The surface this nanobody covers on TusB, a sulfurtransferase complex subunit from Thalassolituus, lies near the target's C-terminus. It consists of a helix with exposed hydrophobic side chains, a short loop, and a strand whose backbone is available for hydrogen bonding.

Target sequence: MILHQILSGKTQTLTDLSTVINPHDGLMLIGDGCYQISNRKLTAMTSNIFARTQDVDCRGLANLAQEIDLKLINDAEWVGLTLRFNKVVSWK

Starting nanobody: EVQLVESGGGLVQPGGSLRLSCAASGFDIDYTRMSWVRQAPGKGLEWVATIFEDGDSTDYVDSVKGRFTISRDNAKKSLYLQMNSLRAEDTAVYYCAALVLIGGRPSEYENYRGQGTLVTVSS

Backbone model:
Amino acid sequence: MILHQILSGKTQTLTDLSTVINPHDGLMLIGDGCYQISNRKLTAMTSNIFARTQDVDCRGLANLAQEIDLKLINDAEWVGLTLRFNKVVSWK
Amino acid sequence: EVQLVESGGGLVQPGGSLRLSCAASGFDIDYTRMSWVRQAPGKGLEWVATIFEDGDSTDYVDSVKGRFTISRDNAKKSLYLQMNSLRAEDTAVYYCAALVLIGGRPSEYENYRGQGTLVTVSS
Repeated sequence: MILHQILSGKTQTLTDLSTVINPHDGLMLIGDGCYQISNRKLTAMTSNIFARTQDVDCRGLANLAQEIDLKLINDAEWVGLTLRFNKVVSWK
Repeated sequence: EVQLVESGGGLVQPGGSLRLSCAASGFDIDYTRMSWVRQAPGKGLEWVATIFEDGDSTDYVDSVKGRFTISRDNAKKSLYLQMNSLRAEDTAVYYCAALVLIGGRPSEYENYRGQGTLVTVSS
């Protein structure tokens, strides 16, 4: 299982990810990657979706985040999350 | 080849101290996120402490804050966990873990973990 960390809000980033992601993989939205909350492909790729609370809040995305099956996590939970996966991949 | 070898575990009374060591080889420890995790008998893995890629930032699970200190010595390629004011609930096998960069585009990291060292806190 792989944790995919998404740091970019570009549509192409999720398109590229869709070619390699498995349904049991995790998705972690960080920084501008939190803008991917509005991308319809997001929930179709996996149900295992996380986002950094501070990044969601400072971008005004909290209401959109509540509309999808996504878990908001703090920095301590984020560290623990990365330790649950064999590999971590960062998409910039 | 990435290797992580823990040492320094043992039997200690409550309130006592131990220092765990982890010898690291096969990667550049200087810029690698490294952690201590533990597994109590019959329990799952619990994150304990992390030293981040910048080499200075650290974080701890709440139950060990103020009692445990993670550190590293880049010249000796070693990670340490100083454990003070030990309690019975700290009894576990302690593992050294590293999130090692293995690829560049996209950036790909792999989690490595050592064999563990047993810490028993008992009267």

Numbering runs sequentially along each chain, not by an antibody scheme. At the start, binder Trp47 and Phe52 rest on the helix around target Val79, while CDR3 follows the strand from target Lys87 to Trp91. All structures here come from a model, and the effects on binding are predicted from them rather than measured.

## Candidate 1: positions 99 and 107

Histidine in place of binder Leu99, together with tyrosine in place of Ser107, gives a large predicted loss. In the starting CDR3, Leu99 lies against target Val88, and Ser107 shares a backbone hydrogen bond with target Ser90. The model cannot place the altered binder reliably. A polar ring at a hydrophobic contact could be responsible, as could extra bulk beside the strand.

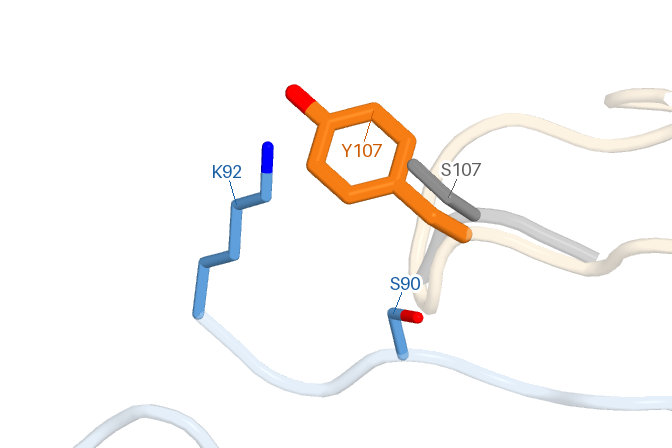
Tyrosine in place of binder Ser107 near target Ser90 and Lys92, with the old side chain gray, the new one orange and target residues blue. The close-ups each come from a single predicted structure, whose polar contacts are dashed; some don't hold up in repeat predictions, and the text doesn't count them.

## Candidate 2: position 106

With leucine in place of binder Pro106, the design ranks worse than the start. This CDR3 proline sits against target Val89 and Trp91, whereas leucine only grazes Ser90. Leucine is amply hydrophobic, so proline's compact shape or restricted backbone is probably what suits the spot.

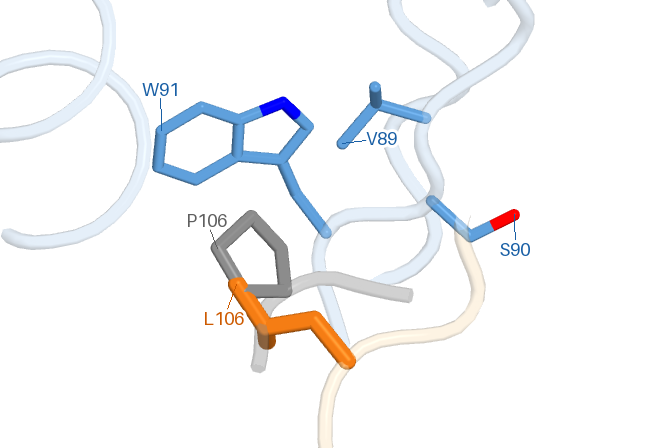
Leucine in place of binder Pro106, with target Val89, Ser90 and Trp91.

## Candidate 3: positions 109 and 110

Lysine in place of binder Tyr109 and glutamine in place of Glu110 bring a predicted gain, making this the current lead. Lysine keeps the backbone hydrogen bond to target Val88 but gives up tyrosine's packing against it. Glutamine touches target Lys87, as glutamate does. These contacts don't explain the gain, and this comparison cannot divide the credit between the two CDR3 changes.

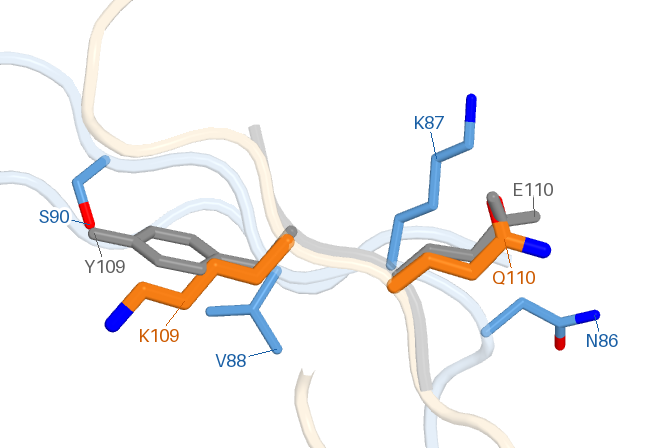
Lysine and glutamine in place of binder Tyr109 and Glu110, with target Asn86, Lys87, Val88 and Ser90.

## Candidate 4: position 59

Put isoleucine in place of binder Asp59, in CDR2, and predicted affinity is higher. Aspartate hardly reaches target Ala76, while isoleucine settles against both Asp75 and Ala76 on the helix. The likely benefit is added nonpolar contact, along with removal of a negative charge near an acidic target residue. Binder Arg33 also picks up a hydrogen bond to target Thr82. The change is carried forward.

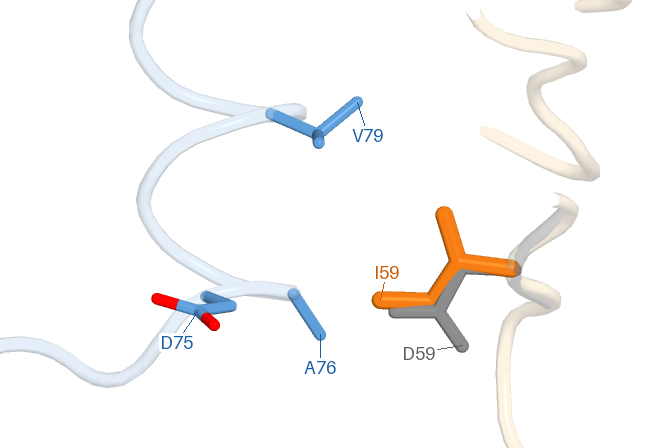
Isoleucine in place of binder Asp59, with target Asp75, Ala76 and Val79.

## Candidate 5: position 52

Tyrosine in place of binder Phe52 makes the design more likely to bind, by the model. Either ring at this CDR2 position covers target Val79. No hydrogen bond to the target appears for the added hydroxyl, so the source of the advantage is unclear. Tyr52 joins the current lead.

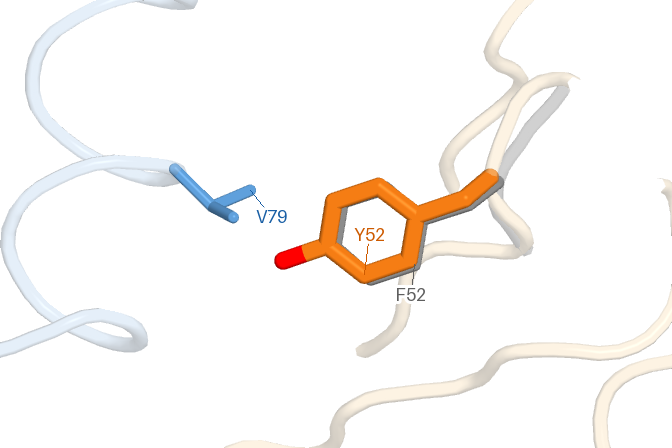
Tyrosine in place of binder Phe52, beside target Val79.

## Candidate 6: position 111

Tyrosine in place of binder Asn111 ranks far worse. Asparagine ties this end of CDR3 to the target, hydrogen bonding to the backbone of Thr82 and Phe85 while its own backbone pairs with Asn86. With tyrosine, no dependable binding arrangement emerges. A small amide seems to fit where the helix turns into the loop, and a long aromatic side chain is unlikely to reproduce that geometry.

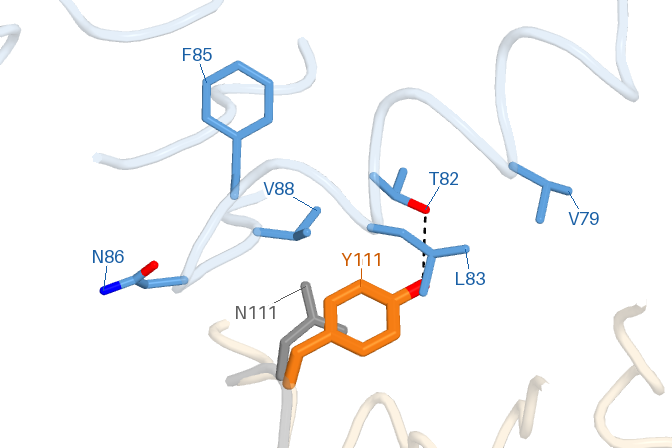
Tyrosine in place of binder Asn111, with target residues including Thr82, Phe85 and Asn86.

## Candidate 7: positions 33 and 108

Combining phenylalanine in place of binder Arg33 with isoleucine in place of Glu108 produces a large predicted loss. In CDR1, arginine's hydrogen bond to target Thr82 gives way to a glancing contact. In CDR3, isoleucine still meets target Val89 but loses glutamate's packing and salt bridge with Lys87. Binder Trp47 newly reaches target Gly80, evidently too little to compensate. Either lost polar interaction could matter.

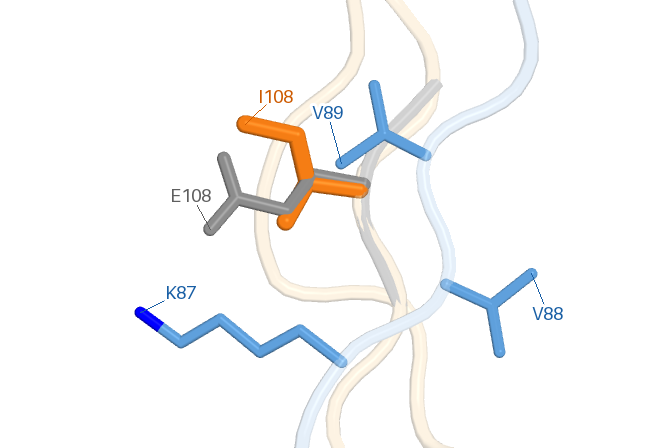
Isoleucine in place of binder Glu108, with target Lys87, Val88 and Val89.

## Candidate 8: position 33

Predicted affinity is much lower with lysine in place of binder Arg33. The hydrogen bond to target Thr82 disappears, and lysine finds no lasting partner. Elsewhere, binder Asn111 loses its bond to Thr82 and Pro106 leaves target Val89 and Trp91, although binder Trp47, Ser107 and Gln110 gain contacts. Positive charge alone apparently isn't enough: arginine's reach and branched hydrogen-bonding group may help seat the whole binder.

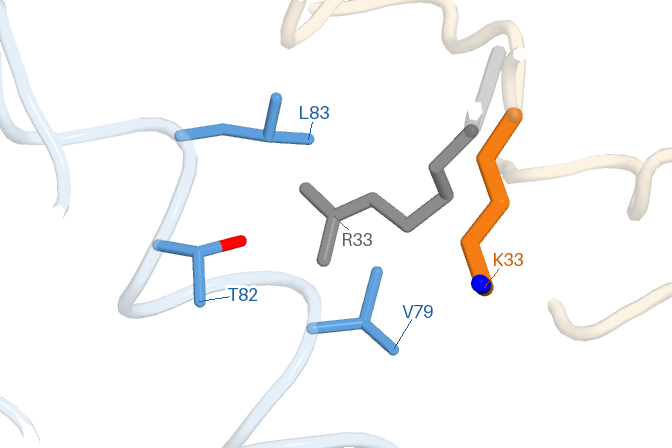
Lysine in place of binder Arg33, with target Val79, Thr82 and Leu83.

## Candidate 9: position 52

The candidate with isoleucine in place of binder Tyr52 ranks far below the current lead. Unlike the ring, isoleucine makes no consistent contact with target Val79. Binder Ile59 also comes away from target Asp75, and binder Pro106 from target Val89 and Trp91. This suggests that a branched side chain, though hydrophobic, disturbs the fit well beyond its own position.

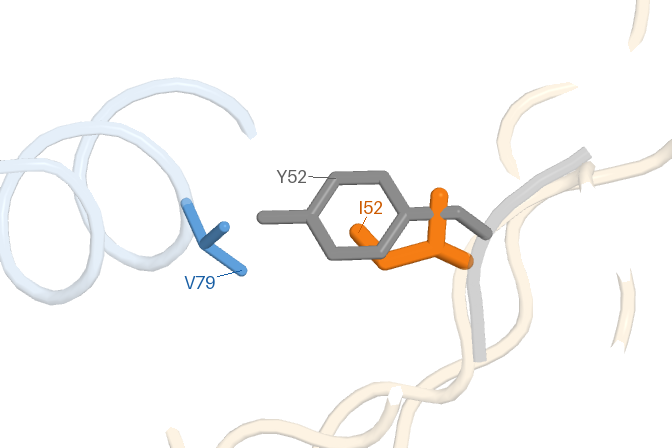
Isoleucine in place of binder Tyr52, with target Val79.

## Candidate 10: position 35

Leucine in place of binder Ser35 leaves the design much less likely to bind, by the model. The small CDR1 serine fits against target Leu83, and with leucine the model finds no convincing complex. Pairing two leucines sounds attractive, but there is probably too little room here.

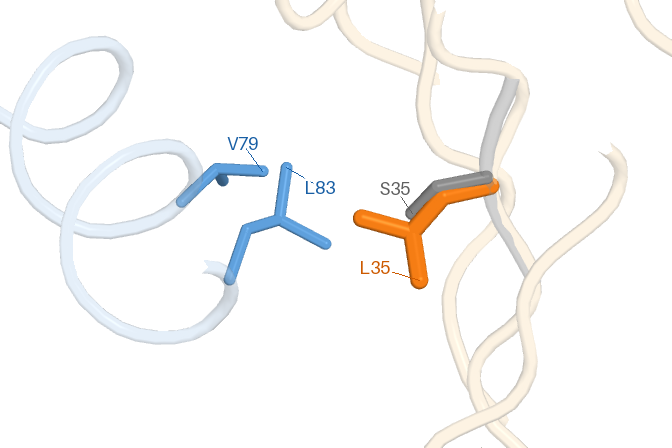
Leucine in place of binder Ser35, with target Val79 and Leu83.

## Candidate 11: positions 50 and 106

Isoleucine in place of binder Thr50, plus leucine in place of Pro106, ranks far worse. Position 50 in CDR2 still touches target Val79, but Leu106 loses proline's hold on Val89 and Trp91. Binder Ser35, Ile59 and Glu108 also lose packing against target Leu83, Asp75 and Lys87, respectively. Leu106 alone costs less in candidate 2, so Ile50 may add to the damage, though the backgrounds differ.

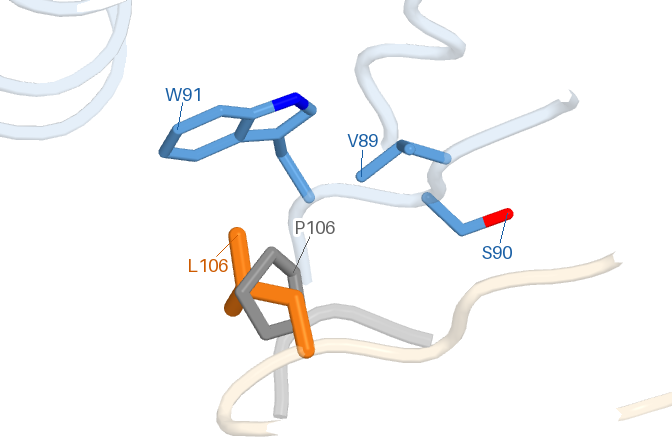
Leucine in place of binder Pro106, shown with target Val89, Ser90 and Trp91.

## Candidate 12: positions 33 and 102

With isoleucine in place of binder Arg33 and leucine in place of Ile102, the predicted loss is large. The binder's placement becomes too uncertain to read new contacts. In the current lead, Arg33 bonds to target Thr82, while Ile102 in CDR3 only brushes Lys87. Candidate 8 makes the missing arginine the stronger suspect, without clearing Leu102.

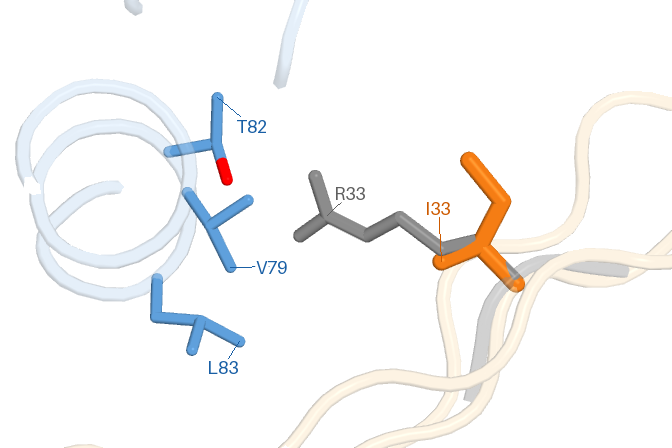
Isoleucine in place of binder Arg33, with the variant overlaid on the earlier design's pose near target Val79, Thr82 and Leu83.

## Candidate 13: position 107

Glutamate in place of binder Ser107 ranks better and becomes part of the current lead. Both residues make the same backbone hydrogen bond with target Ser90, so direct contacts don't account for the difference. Longer-range attraction to target Lys92 is conceivable, but no salt bridge is seen.

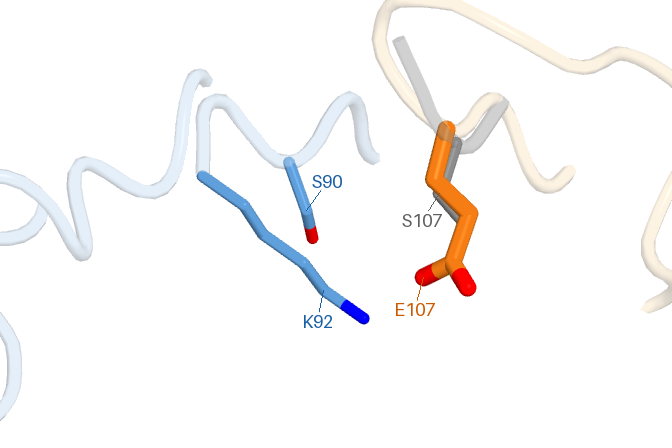
Glutamate in place of binder Ser107, with target Ser90 and Lys92.

## Candidate 14: position 52

Glycine in place of binder Tyr52 lowers predicted affinity. Removing the ring removes the contact with target Val79. The penalty is smaller than for isoleucine, and the other contacts survive. One reading is that an empty space sacrifices local packing, while an ill-fitting side chain also unsettles the surrounding interface.

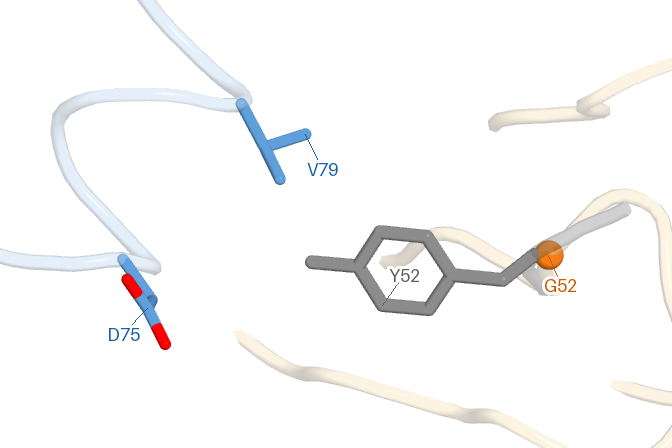
Glycine in place of binder Tyr52, with target Asp75 and Val79.

## Candidate 15: positions 109 and 110

Tyrosine in place of binder Lys109, with arginine in place of Gln110, results in a predicted loss. Tyrosine retains the backbone bond to target Val88 and regains packing there. Where glutamine rests against target Lys87, arginine brings a positive charge close to another. Repulsion is plausible, but the tyrosine could contribute too.

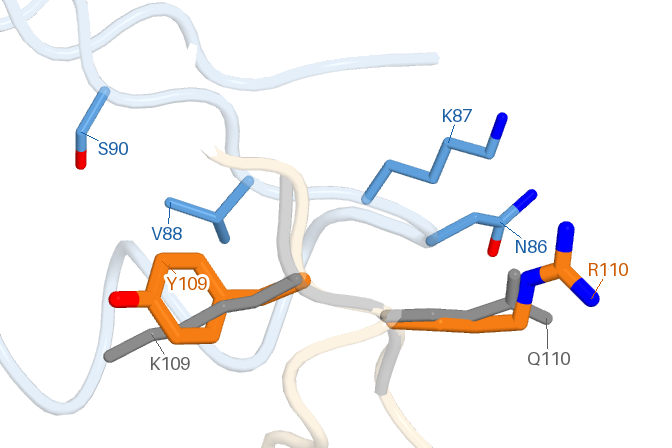
Tyrosine and arginine in place of binder Lys109 and Gln110, with target Asn86, Lys87, Val88 and Ser90.

## Candidate 16: position 106

A binder with valine in place of Pro106 is less likely to bind, by the model. Proline's contacts with target Val89 and Trp91 vanish, and valine forms no stable replacement. Since both valine and the larger leucine fall short, the proline ring and the backbone shape it imposes look more important than hydrophobicity.

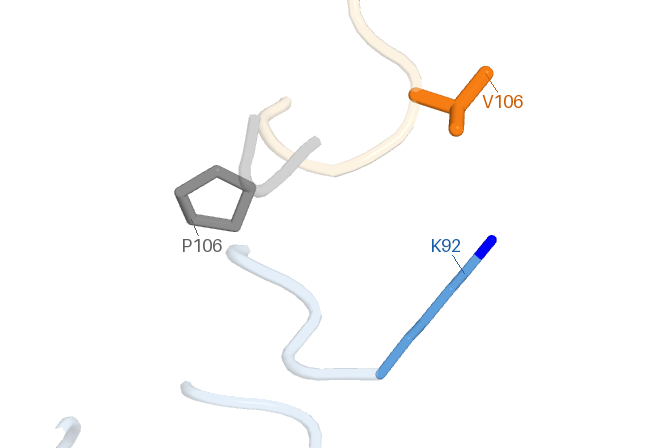
Valine in place of binder Pro106, with the old binder overlaid on the new pose near target Lys92.

## Candidate 17: position 109

On its own, tyrosine in place of binder Lys109 ranks worse. The backbone bond to target Val88 persists and the ring adds packing against it, so the contacts offer no explanation. The comparison does isolate a preference for lysine over tyrosine, which means candidate 15's loss cannot simply be assigned to arginine.

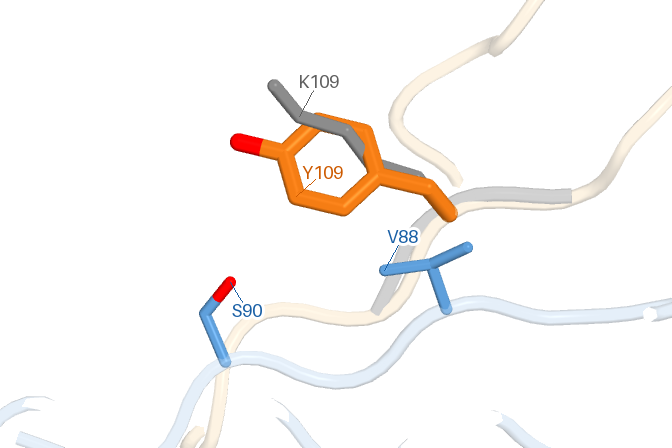
Tyrosine in place of binder Lys109, with target Val88 and Ser90.

## Candidate 18: position 107

Glycine in place of binder Glu107 gives a predicted loss. The backbone hydrogen bond to target Ser90 is replaced by faint contacts with Val88, Val89 and Ser90, and neighboring binder Pro106 slips off target Val89 and Trp91. Glycine has the backbone atoms for that bond, but its flexibility probably makes this stretch harder to hold in a strand shape.

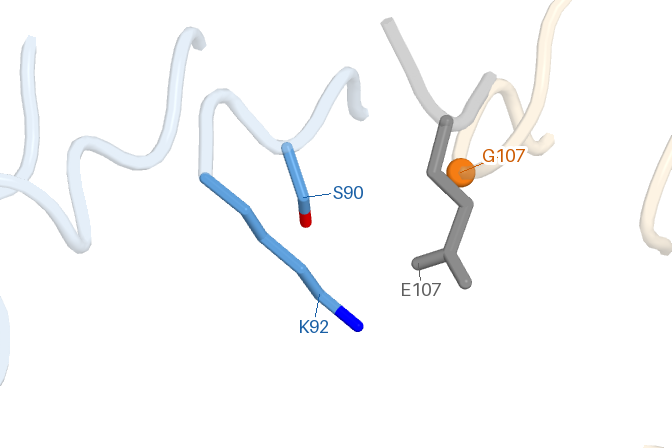
Glycine in place of binder Glu107, with target Ser90 and Lys92.

## The resulting design

Candidate 13 is the best overall, ranking far better than the start with a confidently predicted interface. It carries Tyr52, Ile59, Glu107, Lys109 and Gln110 in place of the original residues.

Final sequence: EVQLVESGGGLVQPGGSLRLSCAASGFDIDYTRMSWVRQAPGKGLEWVATIYEDGDSTIYVDSVKGRFTISRDNAKKSLYLQMNSLRAEDTAVYYCAALVLIGGRPEEKQNYRGQGTLVTVSS

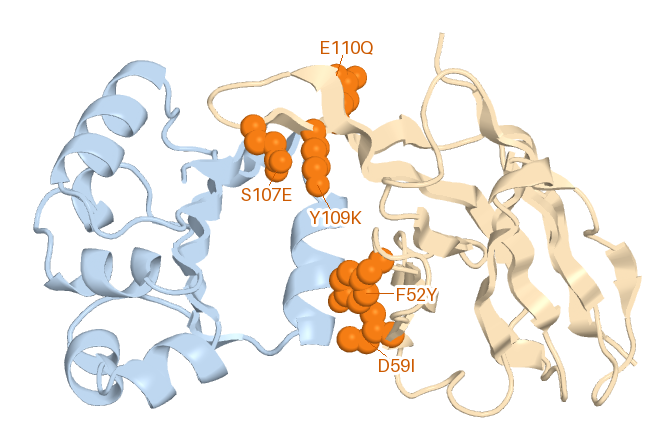
The whole final complex, with the target pale blue, the binder pale orange and side chains that differ from the start as orange spheres.

Against the target helix, the predictions favor an aromatic ring at binder position 52, preferably tyrosine, over target Val79, and nonpolar isoleucine at 59 beside target Asp75 and Ala76. Binder Trp47, Thr50 and the small Ser35 complete that packing. Binder Arg33 and Asn111 supply hydrogen bonds around target Thr82, and even lysine is a poor substitute for the arginine.

Along the target strand, they favor a CDR3 that keeps its backbone pairing through positions 107, 109 and 111, with Leu99 against target Val88 and Pro106 against Val89 and Trp91. The preferred binder side chains in between are polar: Glu107, Glu108 in a salt bridge with target Lys87, Lys109 and Gln110, although the separate contributions of 108 and 110 are untested.

The predictions argue against bulk at binder positions 35 and 111, losing the ring at 52 or 106, glycine at 107, tyrosine at 109, and possibly a positive charge next to target Lys87.